Side-chain changes in a minibinder against a sigma-70 ECF-like domain

The target is an RNA polymerase sigma-70 ECF-like helix-turn-helix domain-containing protein from Eubacteriales, possibly just one domain of it.

Target sequence: MNDALNTKILLTLYKRIPEEIRRNEKKVLKIASRSFYGYGAAETMKTYEKIIDMNDEKIRLINLKLLIDKAFNLLVSEDMRVIIMRFIKGLTFQEMADELDVSIRQVFRLYDTAITSFTTQLEYLKFPQEKIAAEFGDLMIYKETCFRLSNEYGVMD

Starting binder, 72 residues: MKISREIAIALSLMRAHLAFLSRRIERVERGADGLSGGERRRRLRGLRAFYDMVESYYNSVVERVEREAAAQ

Modelled complex:
């Protein structure tokens, strides 16, 4: 199922979300610790706006993680195991085949089934592929992941 | 009012800035900086405009937070 590109993007970036939230939090503290009383009004107001924008980005990252967590919790255990092996543990398809004691062709079938199942749960949660891109597509972590996956599959945005 | 840490930081910075500007305005009003005439009036107008911008933005953020809390 290649129409599930946005599902693969979400699963690929999932592991990075907590670190991205922490980076955002640390950057706000760094901005706040700087002295800018010598700045003019325009620069000062941009600083406040930046902190508010970073809070908004943090909330979007939290909501994205909650969406993925909800979809994950709706999976049957077999599909959950396959996704954990591929996207959390980072196993190659061959490593998955070795661990499951099945052919690599069977791993591809299990993978396709798990991706389809996750996509179905996202749709149940009111997040079809186009809405995922619309709601989260401008996040830097999303764009980076999309670019990386497009290069791996030979598909450009 | 329930607010994120980042919003609390922004509001705290704005409050500190308002206090700083208020003290600066008072110093210029009483002539402590040695300015007089048109230069003093020009300086005060700039400082008061800056104060008003920070205060207006502060209030807009508070209103946004209150609106979001009421929607929960």
């Amino acid at each position: 199922m290649n129409d599930a590109l946005n599902t693969k993007i979400l699963l690929t970036l999932y592991k990075r979300i907590p670190e991205e939230i922490r980076r955002n939090e640390k950057k706000v503290l760094k901005i706040a610790s700087r002295s800018f009383y010598g700045y003019g009004a325009a620069e000062t107001m941009k600083t406040y706006e930046k902190i508010i924008d970073m809070n908004d980005e943090k909330i979007r990252l939290i909501n994205l993680k909650l969406l993925i967590d909800k979809a994950f919790n709706l999976l049957v255990s077999e599909d959950m195991r396959v996704i954990i092996m591929r996207f959390i543990k980072g196993l190659t398809f061959q490593e998955m085949a070795d661990e499951l004691d099945v052919s690599i062709r069977q791993v591809f079938r299990l993978y396709d089934t798990a991706i389809t199942s996750f996509t179905t749960q996202l749709e149940y949660l009111k997040f079809p592929q186009e809405k995922i891109a619309a709601e989260f597509g401008d996040l830097m972590i999303y764009k980076e992941t999309c670019f990386r996956l497009s290069n791996e599959y030979g598909v450009m945005d | 009012m329930k607010i994120s840490r980042e919003i609390a930081i922004a509001l705290s910075l704005m409050r500190a800035h308002l206090a700083f500007l208020s003290r600066r305005i008072e110093r210029v009003e009483r002539g402590a900086d040695g300015l007089s005439g048109g230069e003093r009036r020009r300086r005060l107008r700039g400082l008061r405009a800056f104060y008003d911008m920070v205060e207006s933005y502060y209030n807009s953020v508070v209103e946004r937070v209150e609106r979001e809390a009421a929607a929960q």

The site is mostly helical, spanning roughly target N24 to K58, with a loop around Y39 and G40. Two binder helices lie against it. All structures are computed, and each effect reported here comes from scoring a predicted interface, with nothing measured. Every variant is built on and compared with the reference, the best design so far. All changes are in the binder.

1. M14I with M53L sharply decreases predicted affinity. In the reference, binder M14 on the first helix touches target Y48, and M53 on the second touches target A41. The variant cannot be placed reliably, perhaps because branched side chains fit less easily than flexible methionine.

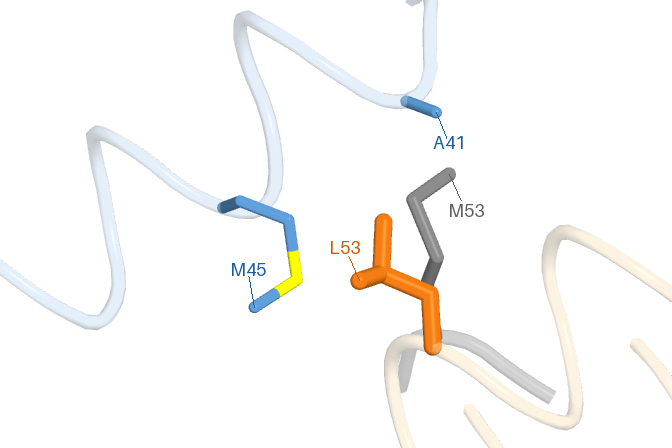
M53L near target A41 and M45, with the old side chain gray, the new one orange and target residues blue. Each close-up shows one of several predicted models, with close polar atoms joined by dashes; the discussion ignores those that don't recur across predictions.

2. A16L with F50Y gives a poorer predicted binder. Binder A16 only grazes target Y37, while F50 rests on target G40, A41 and T44. An added hydroxyl may suit that patch badly, but the variant's pose is too uncertain to tell.

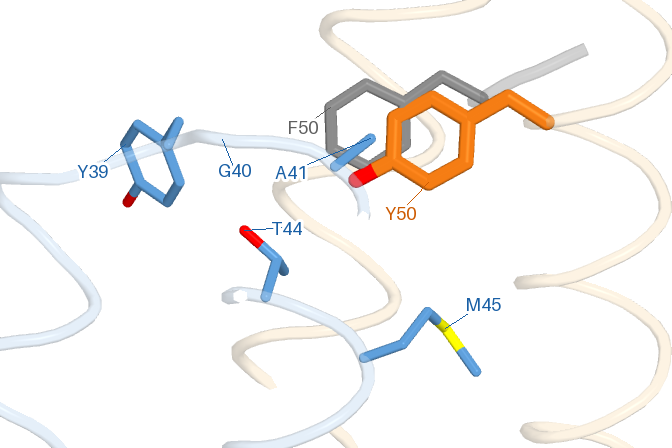
F50Y beside target G40, A41 and T44.

3. With R5F and M53R, the modelled interaction gets stronger. Binder R5 hardly reached target L29, whereas F5 lies against E25, V28 and L29, plausibly covering exposed nonpolar surface. Position 53 moves from target A41 to M45. Binder I9 and L13 also gain contacts, while H17 loses target F36 and T44. Both changes enter the reference.

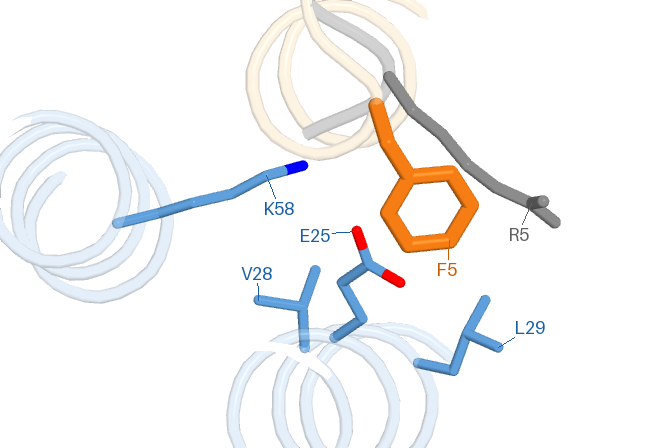
R5F with target E25, V28 and L29.

4. Predicted affinity increases with E6N and Y51R. Binder E6 formed a salt bridge with target K58 but sat near the like-charged E25. N6 gives up the bridge, hydrogen-bonds to target N24 and stays against V28 and N55, so relief of repulsion may contribute. Binder position 51 has no lasting target contact either way, though its effect is not separated. Both are kept.

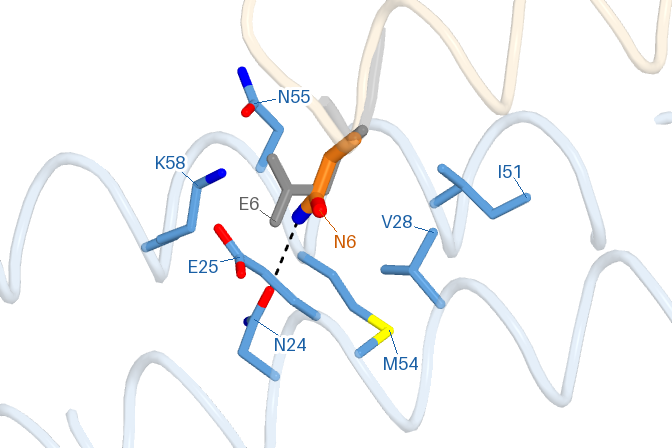
E6N among target N24, E25, N55 and K58.

5. I9L with H17M scores far below the reference, and no dependable pose emerges. Binder I9 had touched target V28 and L29, while H17 both leaned on and hydrogen-bonded to target Y48. Methionine is unlikely to replace that bond.

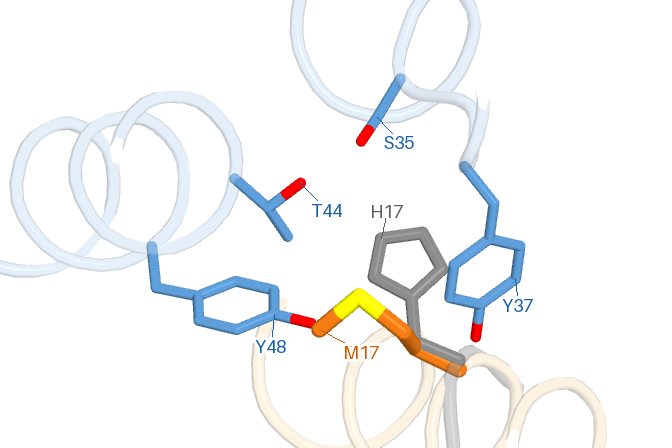
H17M, overlaid on the earlier design's pose, near target T44 and Y48.

6. H17I with F50I is predicted to be very harmful. Isoleucine offers neither the binder histidine's hydrogen bond to target Y48 nor the phenylalanine's flat face against target A41 and T44. Either loss could matter, as the model cannot settle on a complex.

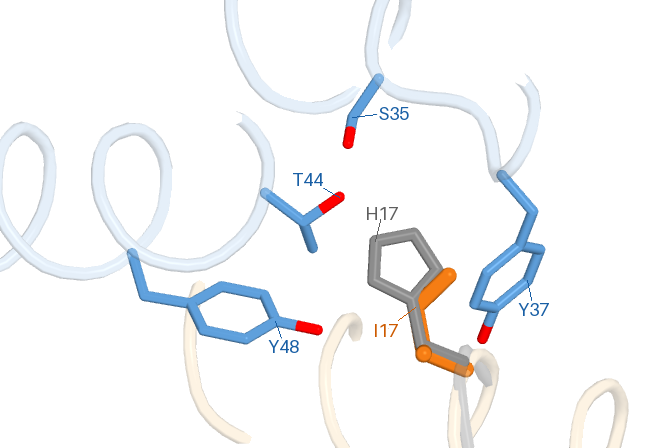
H17I, placed on the earlier design's pose, near target T44 and Y48.

7. M14I with F20W makes the modelled interaction much weaker. Binder position 14 still touches target Y48, and position 20 still touches target Y37, so the contacts leave the drop unexplained.

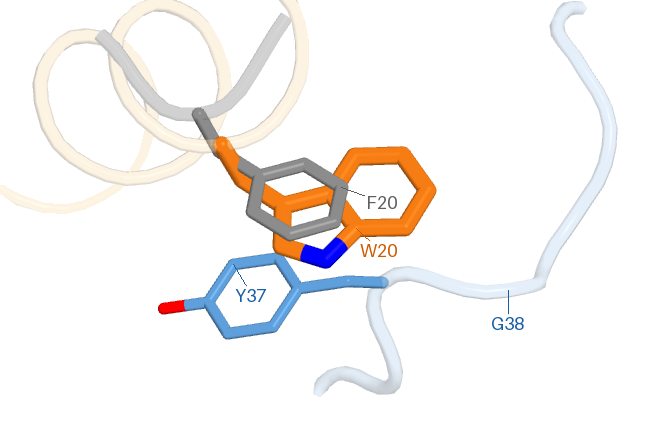
F20W next to target Y37 and G38.

8. For S4H with H17M, predicted affinity decreases steeply and the binder's placement is uncertain. Binder S4, in a loop, had hydrogen-bonded to target N55, and H17 to target Y48. Disturbing polar anchors at separate parts of the site may be the cause.

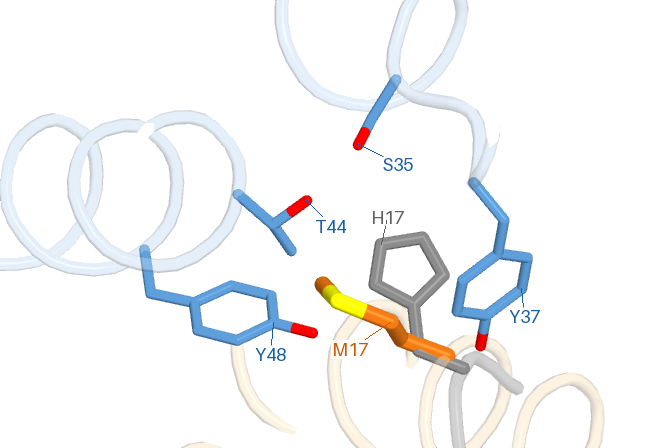
H17M, superimposed on the earlier design's pose, with target S35 and Y48.

9. L13F with F50Y is a much poorer predicted binder, without a credible pose. Binder L13 had nestled among target A32, S35 and Y48, where a ring may be too bulky. Tyrosine again enlarges the side chain facing target A41 and T44.

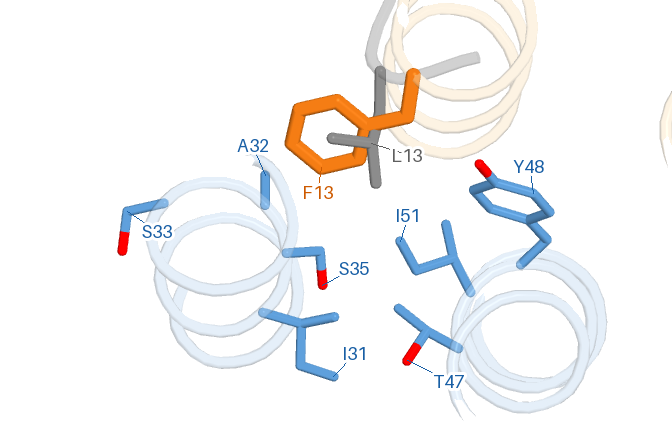
L13F among target A32, S35 and Y48.

10. F5M with F50W scores well below the reference. Binder M5 keeps target E25 and L29. W50 touches target G40 and A41 and hydrogen-bonds to T44, which binder H17 now also reaches. These contacts do not account for the result: a new hydrogen bond need not mean a better design.

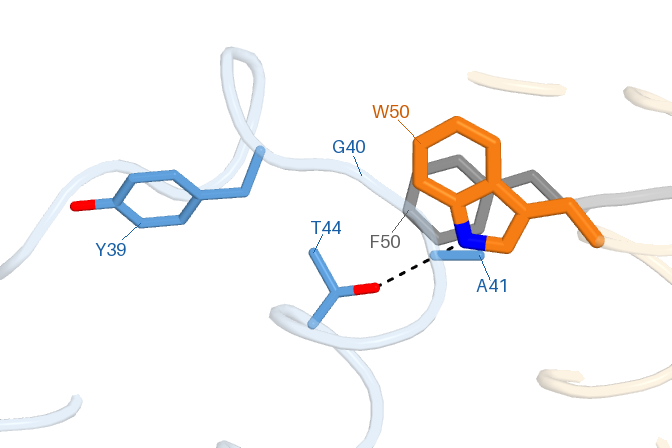
F50W against target G40, A41 and T44.

11. L13I with A16N weakens the modelled interaction. Binder I13 keeps target A32 and Y48 but exchanges S35 for F36, and N16 only brushes target Y37. Binder H17 shifts its packing from target Y48 to T44, suggesting a less favorable seating of the first helix.

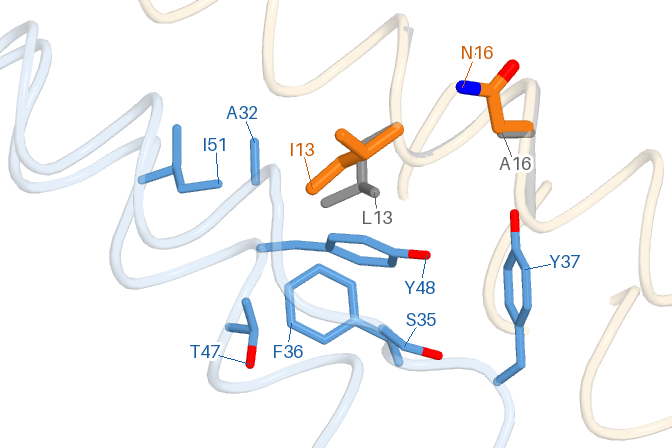
L13I and A16N with target A32, F36, Y37 and Y48.

12. L13F with F50P greatly decreases predicted affinity, leaving the pose unresolved. The binder again brings a ring to the space by target A32 and Y48. Proline removes the aromatic cover over target A41 and T44 and may distort the second helix.

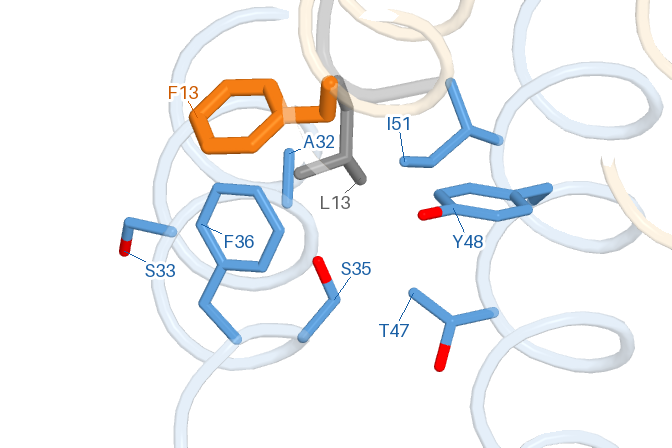
L13F near target A32, S35 and Y48.

13. N6D with R53Q is predicted to be strongly harmful. Binder D6 restores the salt bridge to target K58 but loses the hydrogen bond to N24, and the shorter Q53 scarcely reaches target A41 or M45. Binder F5 also loses target E25, and L13 loses A32. As in variant 4, the neutral amide at position 6 belongs to the higher-scoring design.

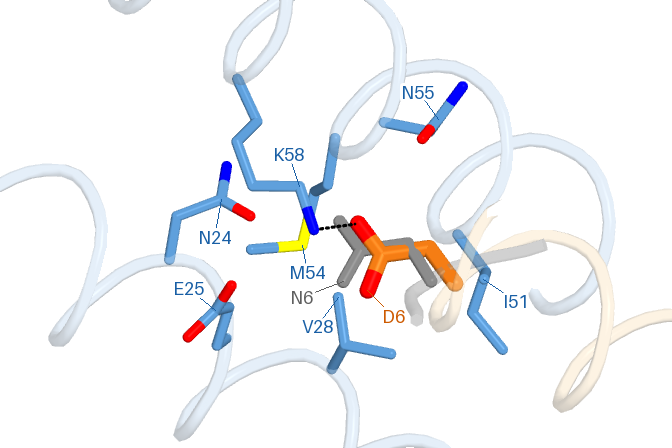
N6D with target N24, E25 and K58.

14. The modelled interaction is far weaker with M14E and A16M, and no reliable arrangement is found. Glutamate puts a charge where binder M14 met target Y48, which could be costly to bury. Binder A16 had no persistent target contact to lose.

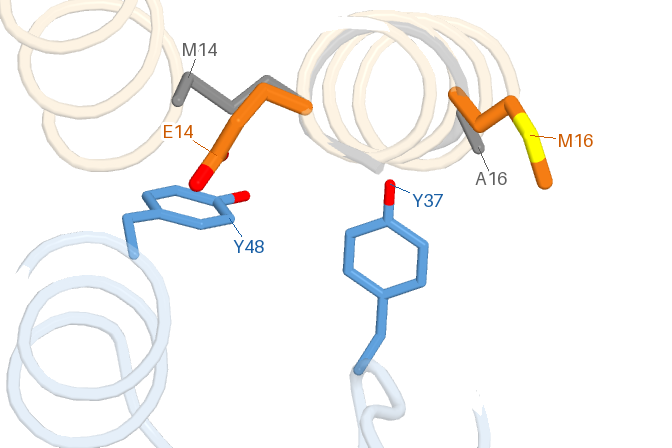
M14E and A16M, laid onto the earlier design's pose, near target Y37 and Y48.

15. M14W with V54M falls far below the reference in score. Both binder positions had touched target Y48, one from each helix. Enlarging them together may crowd the tyrosine, although the pose is too doubtful to show this.

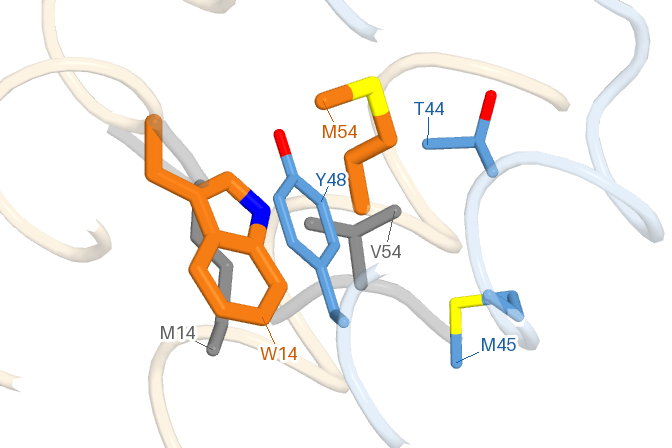
V54M and M14W beside target M45 and Y48.

16. I9V with A10I is a better predicted binder. Binder V9 keeps target V28 and L29 with a smaller side chain. A10 touched only target I51, whereas I10 reaches Y48, I51 and I52, probably filling spare hydrophobic space. Binder V54 also gains target M45. The pair, whose effects are not separated, joins the reference.

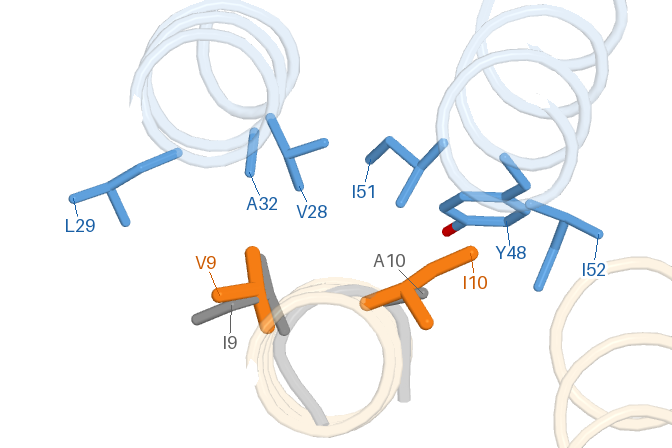
I9V and A10I with target V28, L29, Y48, I51 and I52.

17. M14A with V54W brings a large decrease in predicted affinity and no trustworthy pose. Alanine withdraws binder M14's reach to target Y48, while tryptophan adds bulk where V54 met target M45 and Y48. Moving volume between the helices apparently does not preserve the fit.

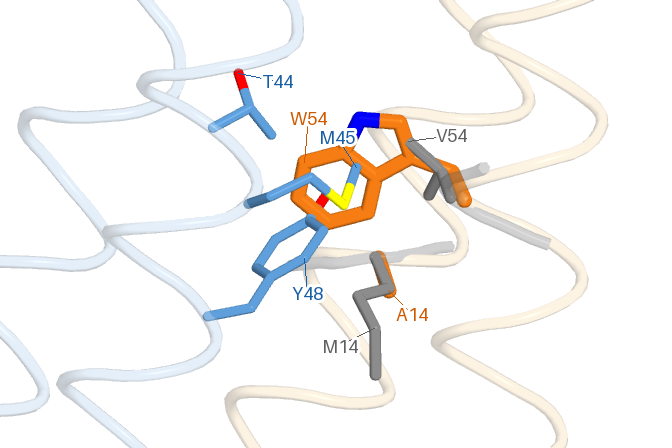
V54W and M14A, set on the earlier design's pose, near target M45 and Y48.

18. V9L with R53K is predicted to do considerable harm. Binder L9 keeps target V28 and L29 and adds A32, while K53 retains the positive charge and the contact with target M45. The contacts offer no clear reason, though leucine at position 9 also accompanied the loss in variant 5.

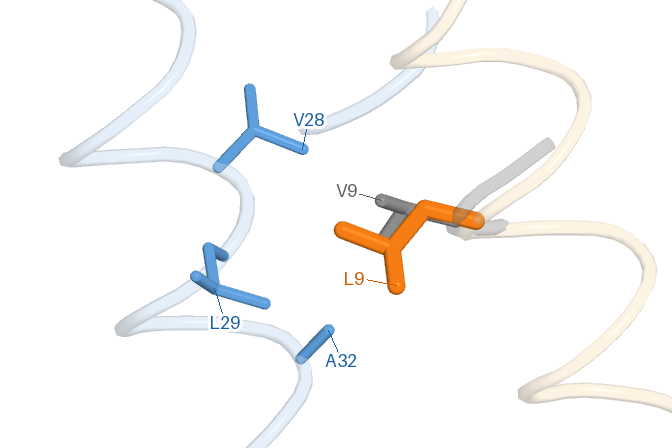
V9L against target V28, L29 and A32.

The best design is variant 16, which carries R5F, E6N, I9V, A10I, Y51R and M53R. It scores far above the start, and its interface is predicted with confidence.

Final sequence: MKISFNIAVILSLMRAHLAFLSRRIERVERGADGLSGGERRRRLRGLRAFRDRVESYYNSVVERVEREAAAQ

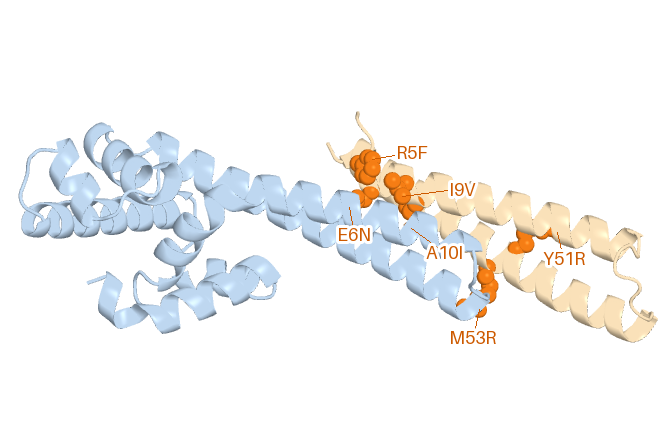
The final complex, with the target pale blue, the binder pale orange and side chains differing from the start as orange spheres.

The predictions favor a closely fitted, largely nonpolar surface around target Y48, though paired changes make each individual preference an inference. Binder I10, L13, M14, H17, V54 and Y57 surround that tyrosine. Position 10 suits a branched hydrophobic side chain that also reaches target I51 and I52. Leucine is favored at 13, flexible methionine at 14, hydrogen-bonding histidine at 17 and compact valine at 54. Every variant replacing one of these four, or binder F50 over target G40, A41 and T44, scores lower.

Toward target E25, V28 and L29, the predictions favor an aromatic ring at binder position 5, a small branched residue at 9 and a neutral amide at 6 that bonds to target N24. Arginine is preferred at binder position 53, against target M45. Binder S4 and I7 meet target N55, V61 meets I52, and R64 forms a salt bridge with D56, though of these only S4 is varied.

The modelled results argue against extra bulk at binder positions 13, 14, 16, 50 and 54, an acid at 6 or 14, leucine at 9, and purely nonpolar replacements for H17.